# Nanobody design against a Bacilli toxin 30 domain protein

Target, a Bacterial toxin 30 domain-containing protein from Bacilli (possibly one domain of it): MSRIPKEANKRVLTPQPGKVTEGFEYTWKTSEGAKMTVRVHGPDASAPAGSNAANDWVVRVQQGKKYLDPISGEFQPPGISRPNSEFYNEELINNTNIPIQAPKK

Starting nanobody (VHH), numbered sequentially rather than by an antibody scheme: QVQLQESGGGLVQAGGSLRLSCAASGSLDGYVKFGWYRQAPGKLRELVAAIMINGRTYYADSVKGRFTISRDNAKNTVYLQMNSLKAEDTAVYYCNAWLYPDPLVYDYWGQGTQVTVSS

The predicted pose of the binder on its target:
């Protein structure tokens, strides 16, 4: 489990009409040098219909190139999102986009 | 700060039922997931069931069809209905809440409640 440190770098995502129009991202490095990214964004109009990312504000927790599955508690390889990869898994991809309440200002 | 308090554990015979409760107090701003985890002696803590803010539920294969997670939003309480209990369900059951608020806090854990299933 990871916590976002108070000194993490925060940036506002560039709005993309028809896709993600609101969001922000925290980045930092662990004491072992691994890059951590927590990316938060509003509903993505280009995401698959019925997916978490299409319907909800979501957060994605990333360690290096891997994404946290909150159900297993394990970081998943990036190949889960590529159709040609042996790791491809649509349900797992959906789970890594974790629904949240819309952030307050 | 969120405080989680489990209740409803105890001794039950195999084939019986128990209902665990987890009362959440404090600010739930930014809550994302409630989960029930369990840990048997000598084993790693494992997920039993989870319910996300959007209402999706997840279950470990070993409990599917027997356990049901639910939430009472008005009481900020999460339940685990455990039916058809087996000896292998014996464990300490922990309530978990995962929040994404400002300030940056990822999760909270209860103290645990013992469930013992006798044959």
């Amino acid at each position: 489990m990871s916590r976002i440190p108070k000194e993490a770098n925060k940036r506002v995502l560039t709005p993309q009409p028809g896709k993600v129009t609101e969001g922000f991202e925290y980045t930092w490095k662990t004491s072992e040098g691994a890059k951590m990214t927590v990316r938060v964004h509003g509903p993505d109009a280009s995401a698959p219909a019925g997916s978490n990312a299409a319907n909800d504000w979501v957060v994605r927790v990333q360690q290096g190139k891997k994404y946290l599955d909150p159900i297993s508690g394990e970081f998943q390889p990036p190949g889960i999102s590529r159709p040609n990869s042996e790791f491809y898994n649509e349900e797992l991809i959906n789970n890594t986009n974790i629904p949240i309440q819309a952030p307050k200002k | 700060q969120v405080q989680l308090q489990e209740s409803g554990g105890g001794l039950v015979q195999a084939g019986g039922s128990l209902r665990l409760s987890c009362a959440a107090s404090g600010s739930l701003d930014g809550y994302v997931k409630f989960g029930w985890y369990r840990q048997a002696p000598g084993k790693l803590r494992e997920l039993v069931a989870a319910i996300m803010i959007n209402g999706r539920t997840y279950y470990a294969d070993s409990v599917k069809g027997r356990f049901t997670i639910s939430r009472d939003n008005a009481k900020n309480t999460v339940y685990l209905q455990m039916n058809s209990l087996k000896a292998e369900d014996t464990a300490v059951y922990y309530c978990n809440a995962w929040l994404y608020p400002d300030p940056l806090v990822y999760d909270y854990w209860g103290q645990g409640t013992q469930v013992t299933v006798s044959s």

All structures and binding effects described here were predicted by computation, and none was measured.

Trial 1. Y58T, in the binder's CDR2, was predicted to be tolerated. Threonine lay against the target's I71 as tyrosine had, so that contact did not seem to require a ring. A few contacts came and went elsewhere, and the starting design remained the current lead.

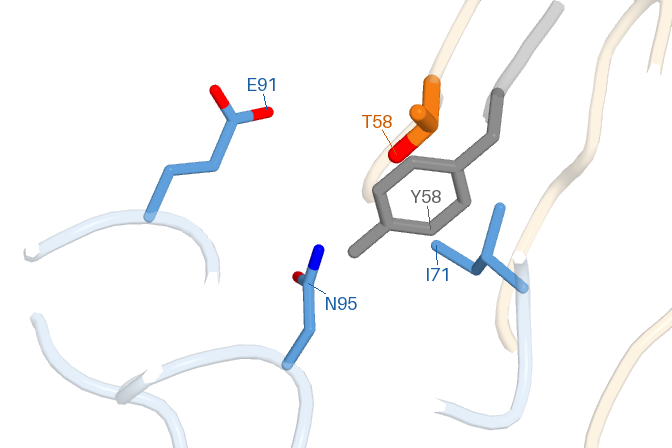
Y58T near target I71, E91 and N95, with the old side chain in gray, the new one in orange and target residues in blue. These views use one predicted model apiece and draw its polar contacts as dashes; some don't hold up in repeat predictions, and the text doesn't count them.

Trial 2. Y106W, in CDR3, was also predicted to be tolerated and was not adopted. Tyrosine had rested against the target's R3, whereas tryptophan found no lasting partner, suggesting that this contact contributed little.

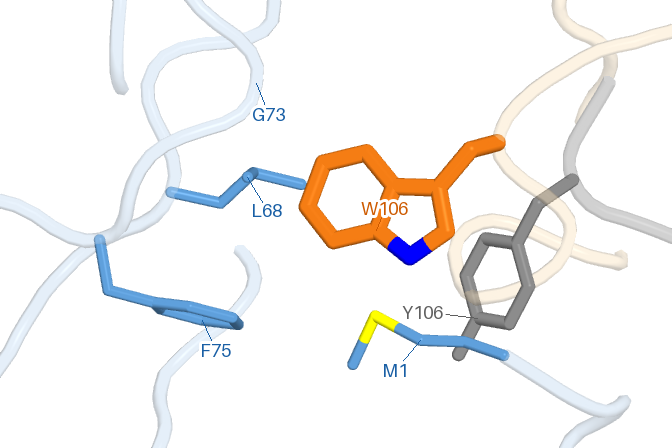
Y106W with target M1, L68, G73 and F75, the old binder overlaid on the new pose.

Trial 3. R56L+L104V+D107Q was predicted to be damaging and was dropped. In CDR2, R56 had grazed the target's N52, N94 and N95. In CDR3, L104 had brushed target I4 and Y26, and D107 had lain against target M1. The variant could not be placed reliably on the target, so its contacts offered no explanation and no single change could be blamed.

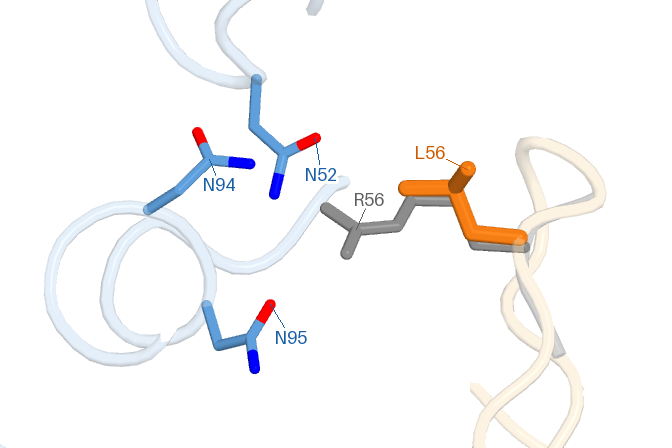
R56L with target N52, N94 and N95.

Trial 4. The CDR1 change Y31H was predicted to be tolerated, leaving the current lead in place. Tyrosine had only skimmed the target's Q101 and histidine made no persistent contact, as expected of a position at the edge of the interface.

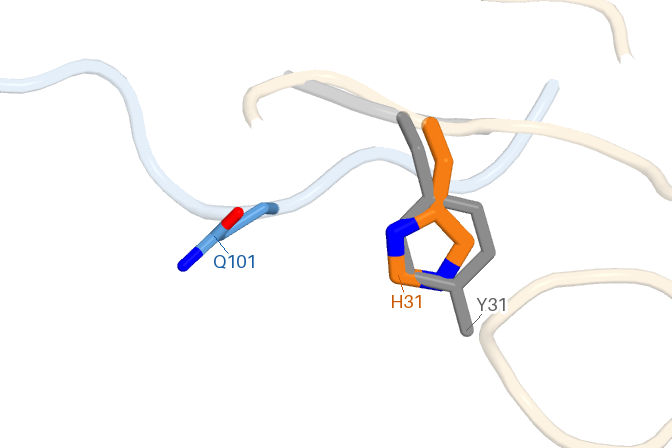
Y31H beside target Q101.

Trial 5. I53L+D107S was predicted to be tolerated and was not kept. In CDR2, leucine retained isoleucine's contacts with target I100 and Q101 but lost P99. Serine gave up the contact that D107 had made with target M1, so an acidic side chain appeared unnecessary there.

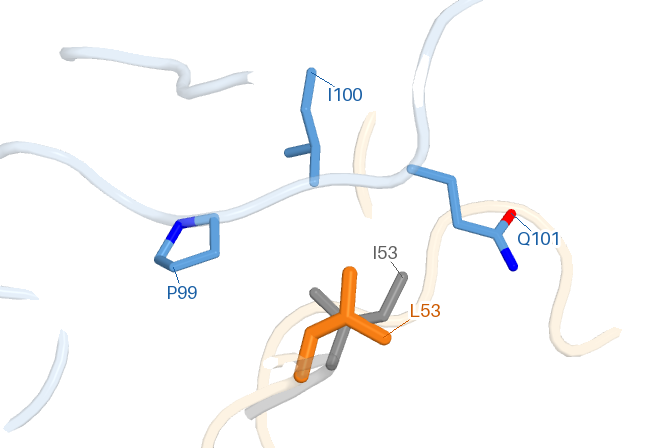
I53L with target P99, I100 and Q101.

Trial 6. N54D+Y58D+V105L was predicted to be severely damaging and was discarded. N54 had hydrogen-bonded to the target's N52 and lain against its P99, Y58 had met target I71, and V105 had grazed target R3. No dependable binding pose emerged. Two new negative charges in CDR2 may have been costly beside nonpolar residues, but the three changes were not separated.

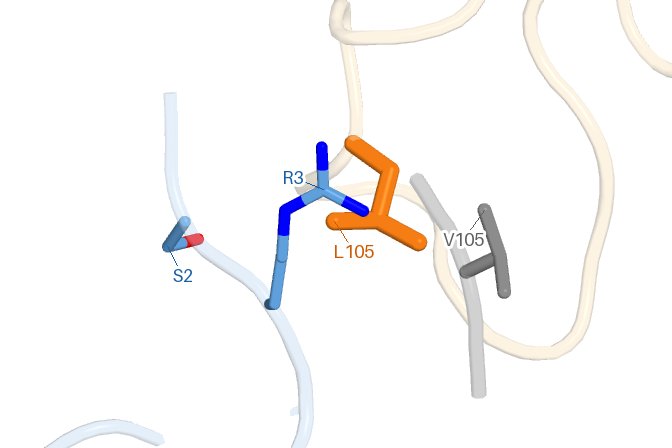
V105L with target S2 and R3, the variant overlaid on the earlier design's pose.

Trial 7. P103L, in CDR3, was predicted to be advantageous and gave a new current lead. Proline had made no lasting contact, while leucine reached the target's I4 and its strand residues F24 and Y26. Covering this hydrophobic patch with a longer nonpolar side chain probably explained the gain. The binder's R56 also acquired hydrogen bonds to target N52 and the backbone of target G50.

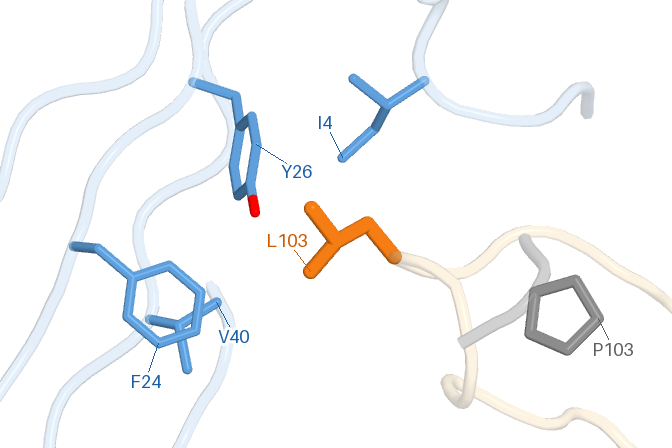
P103L with target I4, F24, Y26 and V40, the old binder overlaid on the new pose.

Trial 8. L104Q+V105F, two neighboring CDR3 changes, was predicted to be advantageous, and both were carried forward. Leucine had only brushed the target's I4, whereas glutamine lay along target R3 and I4 and hydrogen-bonded to the I4 backbone. Valine had met target M1 and S2, while phenylalanine kept M1 and extended to the strand residues V59 and V61. The pair thus added a polar link and more nonpolar coverage, and either could have helped.

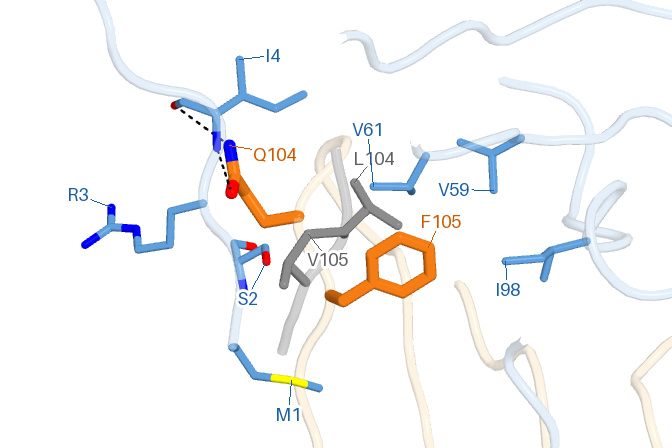
L104Q+V105F with target M1, S2, R3, I4, V59, V61 and I98.

Trial 9. W98F+D102S+D107R, all in CDR3, was predicted to be damaging and was set aside. Tryptophan had spanned the target's M1, L68, P70 and I98, but the smaller phenylalanine kept only P70. Position 102 had no regular partner in either form, and arginine at 107 traded target M1 for a glancing contact with G73. The binder also lost the salt bridge from D29 to target K104 and the hydrogen bond from Q104 to target I4. The smaller ring was a plausible cause, though it was not isolated.

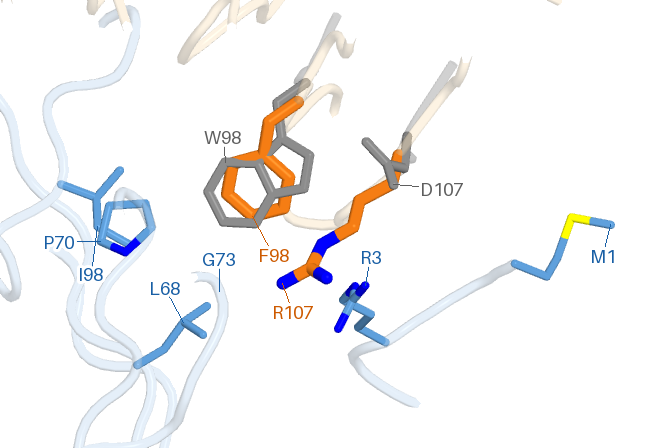
W98F+D107R with target M1, R3, L68, P70, G73 and I98.

Trial 10. The reversion F105V was predicted to be damaging, so phenylalanine stayed. Valine met only the target's S2, where the ring had reached M1, V59 and V61, and the binder's Q104 lost some contact with target I4. This single change showed that F105 mattered in the modelled complex, probably through its reach to the strand valines.

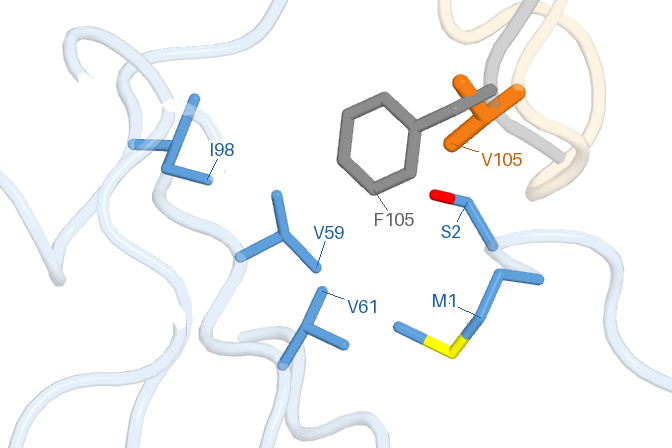
F105V with target M1, S2, V59, V61 and I98.

Trial 11. M52W, in CDR2, was predicted to be advantageous and became part of the current lead. Methionine had touched the target's P70, while tryptophan covered both P70 and P99. Proline rings pack well against aromatic faces, which may explain the gain. The binder's N54 also came against target D56, although K33 lost its hydrogen bond to the target P70 backbone, and W98 and F105 lost target L68 and V61, respectively.

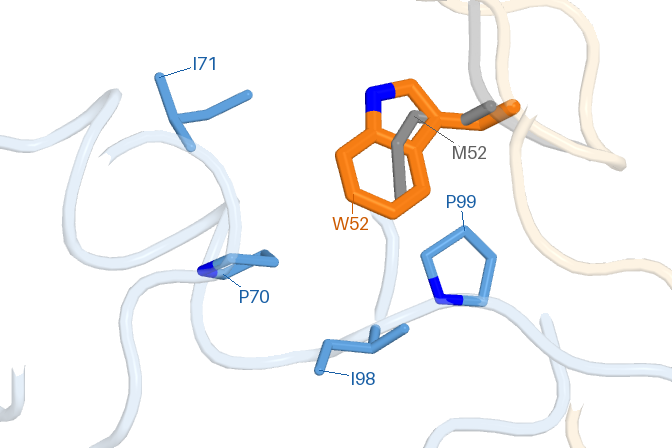
M52W with target P70, I71, I98 and P99.

Trial 12. W98F+F105V was predicted to be severely damaging and was not kept. Position 98 lost the target's P70 and I98, position 105 lost target V59, and both smaller side chains met only target M1. Shrinking the two CDR3 aromatics together presumably left much of this hydrophobic surface poorly covered.

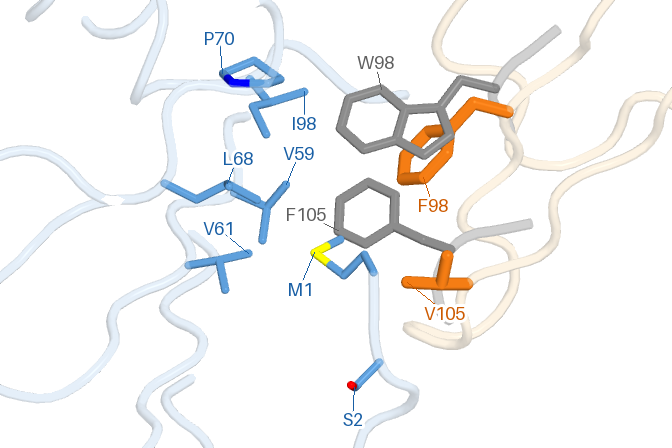
W98F+F105V with target M1, S2, V59, V61, L68, P70 and I98.

Trial 13. W52M+W98F+D102S was likewise predicted to be severely damaging, and the current lead stood. Methionine only grazed the target prolines that W52 had covered, phenylalanine kept target P70 but lost I98, and position 102 again had no consistent partner. New hydrogen bonds from binder K33 to the target P70 backbone and from binder Y58 to target N95 apparently could not make up for the lost packing.

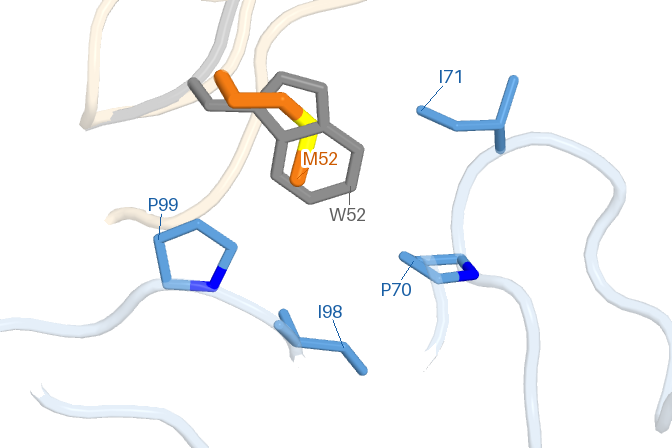
W52M with target P70, I71, I98 and P99.

Trial 14. W98F+D102S was predicted to be damaging and was dropped. Phenylalanine held neither of tryptophan's contacts, target P70 and I98, and the binder's I53 lost target I100. Since neither residue at 102 engaged the target, the smaller ring at 98 was the likelier cause.

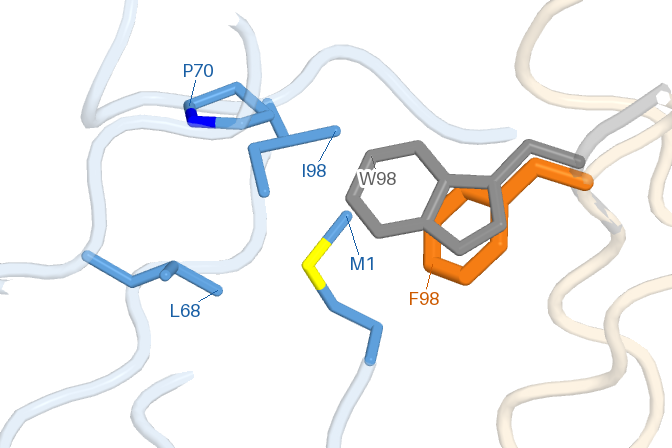
W98F with target M1, L68, P70 and I98.

Trial 15. D102S+F105V was predicted to be damaging, and neither change was retained. Position 105 again exchanged target V59 for M1, while position 102 stayed out of contact. The binder's Y100 also lost target I100 and its L103 lost target F24, hinting that the ring at 105 helped seat the rest of CDR3.

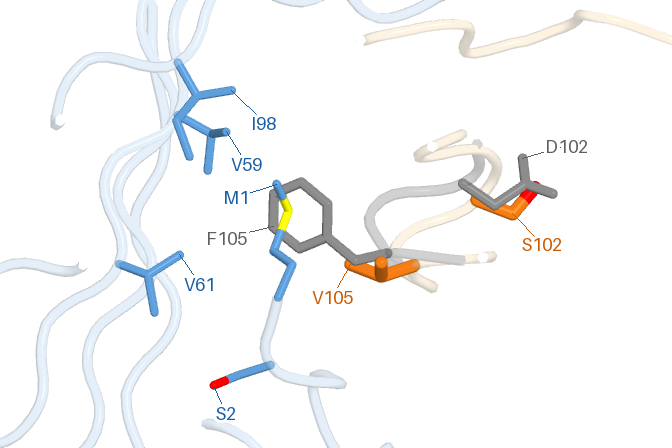
D102S+F105V with target M1, S2, V59, V61 and I98.

Trial 16. The CDR1 change V32G was predicted to be damaging, so valine was kept. It had lightly touched the target's I98, P99 and I100, while glycine only skimmed P99. The binder's W52 also shifted from target P70 to I71. Such light contacts hardly explained the loss, and valine may instead have steadied CDR1 or supported its neighbors.

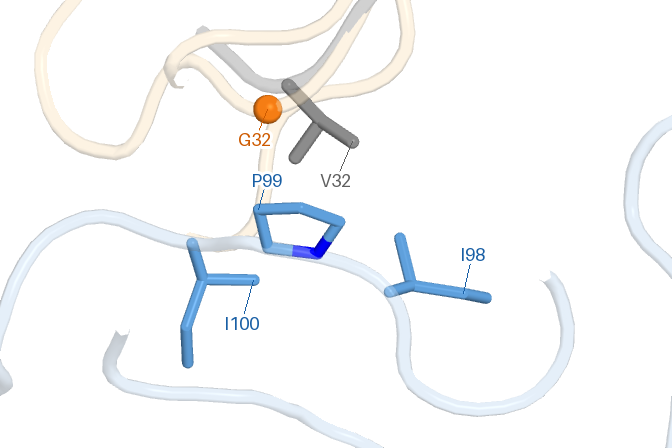
V32G with target I98, P99 and I100.

Trial 17. F105V alone, now on the design carrying W52, was predicted to be severely damaging and was dropped again. Valine met target M1 instead of V59, with no other contact changes. This supported the need for a side chain that reached the strand, but did not explain why the penalty exceeded that in trial 15.

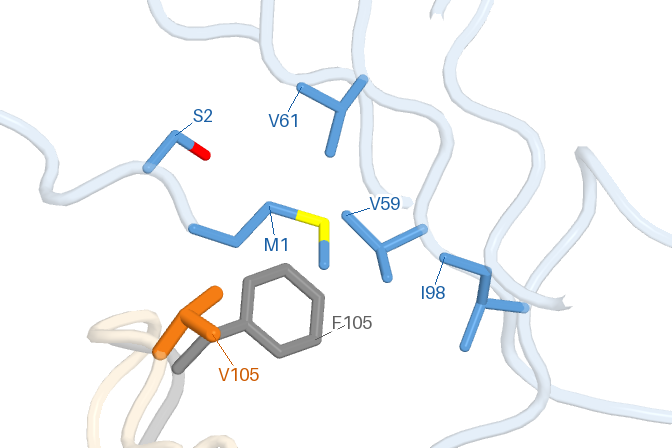
F105V with target M1, S2, V59, V61 and I98.

Trial 18. Y58N+Y100F+Y106H was predicted to be advantageous, and all three entered the current lead. Asparagine at 58 replaced tyrosine's contact with target I71 with a hydrogen bond to E91, on a target helix. In CDR3, phenylalanine at 100 kept target V59 and I100, nonpolar partners with no use for a hydroxyl, while histidine at 106 gave up a faint contact with target R3. Binder K33, Y37 and W52 gained contacts at the target's P70–I71 loop, but binder D29, G30 and Q104 lost polar links to target K104, Q101 and I4, respectively. No one change could be credited.

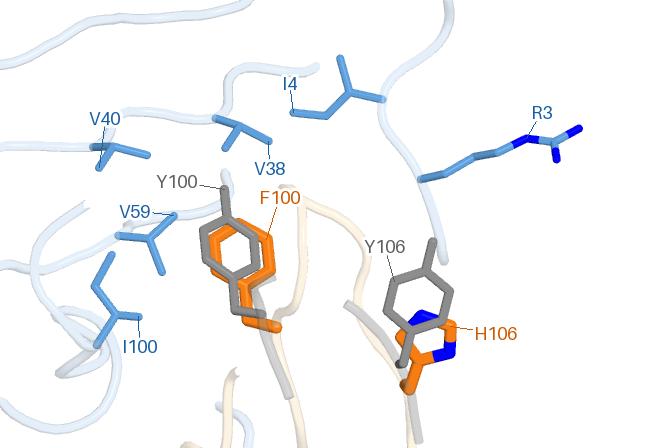
Y100F+Y106H with target R3, I4, V38, V40, V59 and I100.

Trial 19. D102S alone was predicted to be tolerated and was not adopted. Neither side chain engaged the target, although the binder's F105 lost a backbone hydrogen bond with target S2. This suggested that the earlier losses involving D102S came from the accompanying changes.

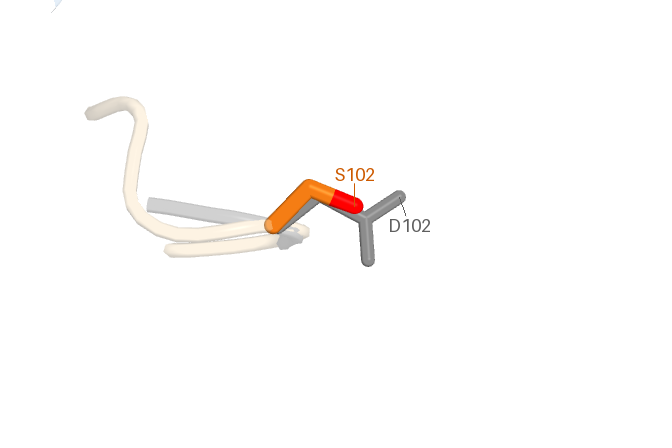
D102S, with no target residue near enough to be drawn.

The best design overall came from trial 18 and differed from the start by M52W+Y58N+Y100F+P103L+L104Q+V105F+Y106H. It was predicted to be strongly advantageous relative to the starting nanobody, with moderate confidence in its modelled interface.

Final nanobody: QVQLQESGGGLVQAGGSLRLSCAASGSLDGYVKFGWYRQAPGKLRELVAAIWINGRTNYADSVKGRFTISRDNAKNTVYLQMNSLKAEDTAVYYCNAWLFPDLQFHDYWGQGTQVTVSS

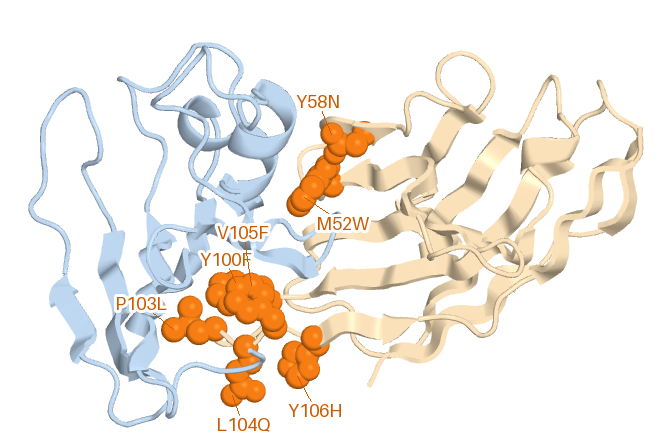
The final complex, with the target in pale blue, the binder in pale orange and the side chains that differ from the start as orange spheres.

The predictions favored large nonpolar side chains covering the target's strands and adjoining loops. Single changes gave the clearest support to leucine at binder position 103 against target I4, F24 and Y26, phenylalanine at 105 reaching target V59 or V61, and tryptophan at 52 across target P70 and P99. Tryptophan at 98, against target L68, P70 and I98, also appeared important, although it was only replaced in combinations. An aromatic ring at 100 covered target V59 and I100, and an aliphatic side chain at 53 lay beside target Q101.

Around this core, the final model placed polar binder residues against polar partners, though their individual value was untested. N54 hydrogen-bonded to target N52 and D56, R56 to target N95, and N58 to target E91. The binder's framework held target I71 through packing by L47 and a hydrogen bond from Y37 to the target backbone. Binder positions 31, 102, 106 and 107 each accepted a substitution with little predicted effect.

The predictions disfavored smaller side chains at binder positions 52, 98 and 105 and glycine at 32. With less certainty, they also argued against combining aspartates at 54 and 58. Above all, they favored keeping the hydrophobic surface covered, even when a variant with less coverage offered extra hydrogen bonds.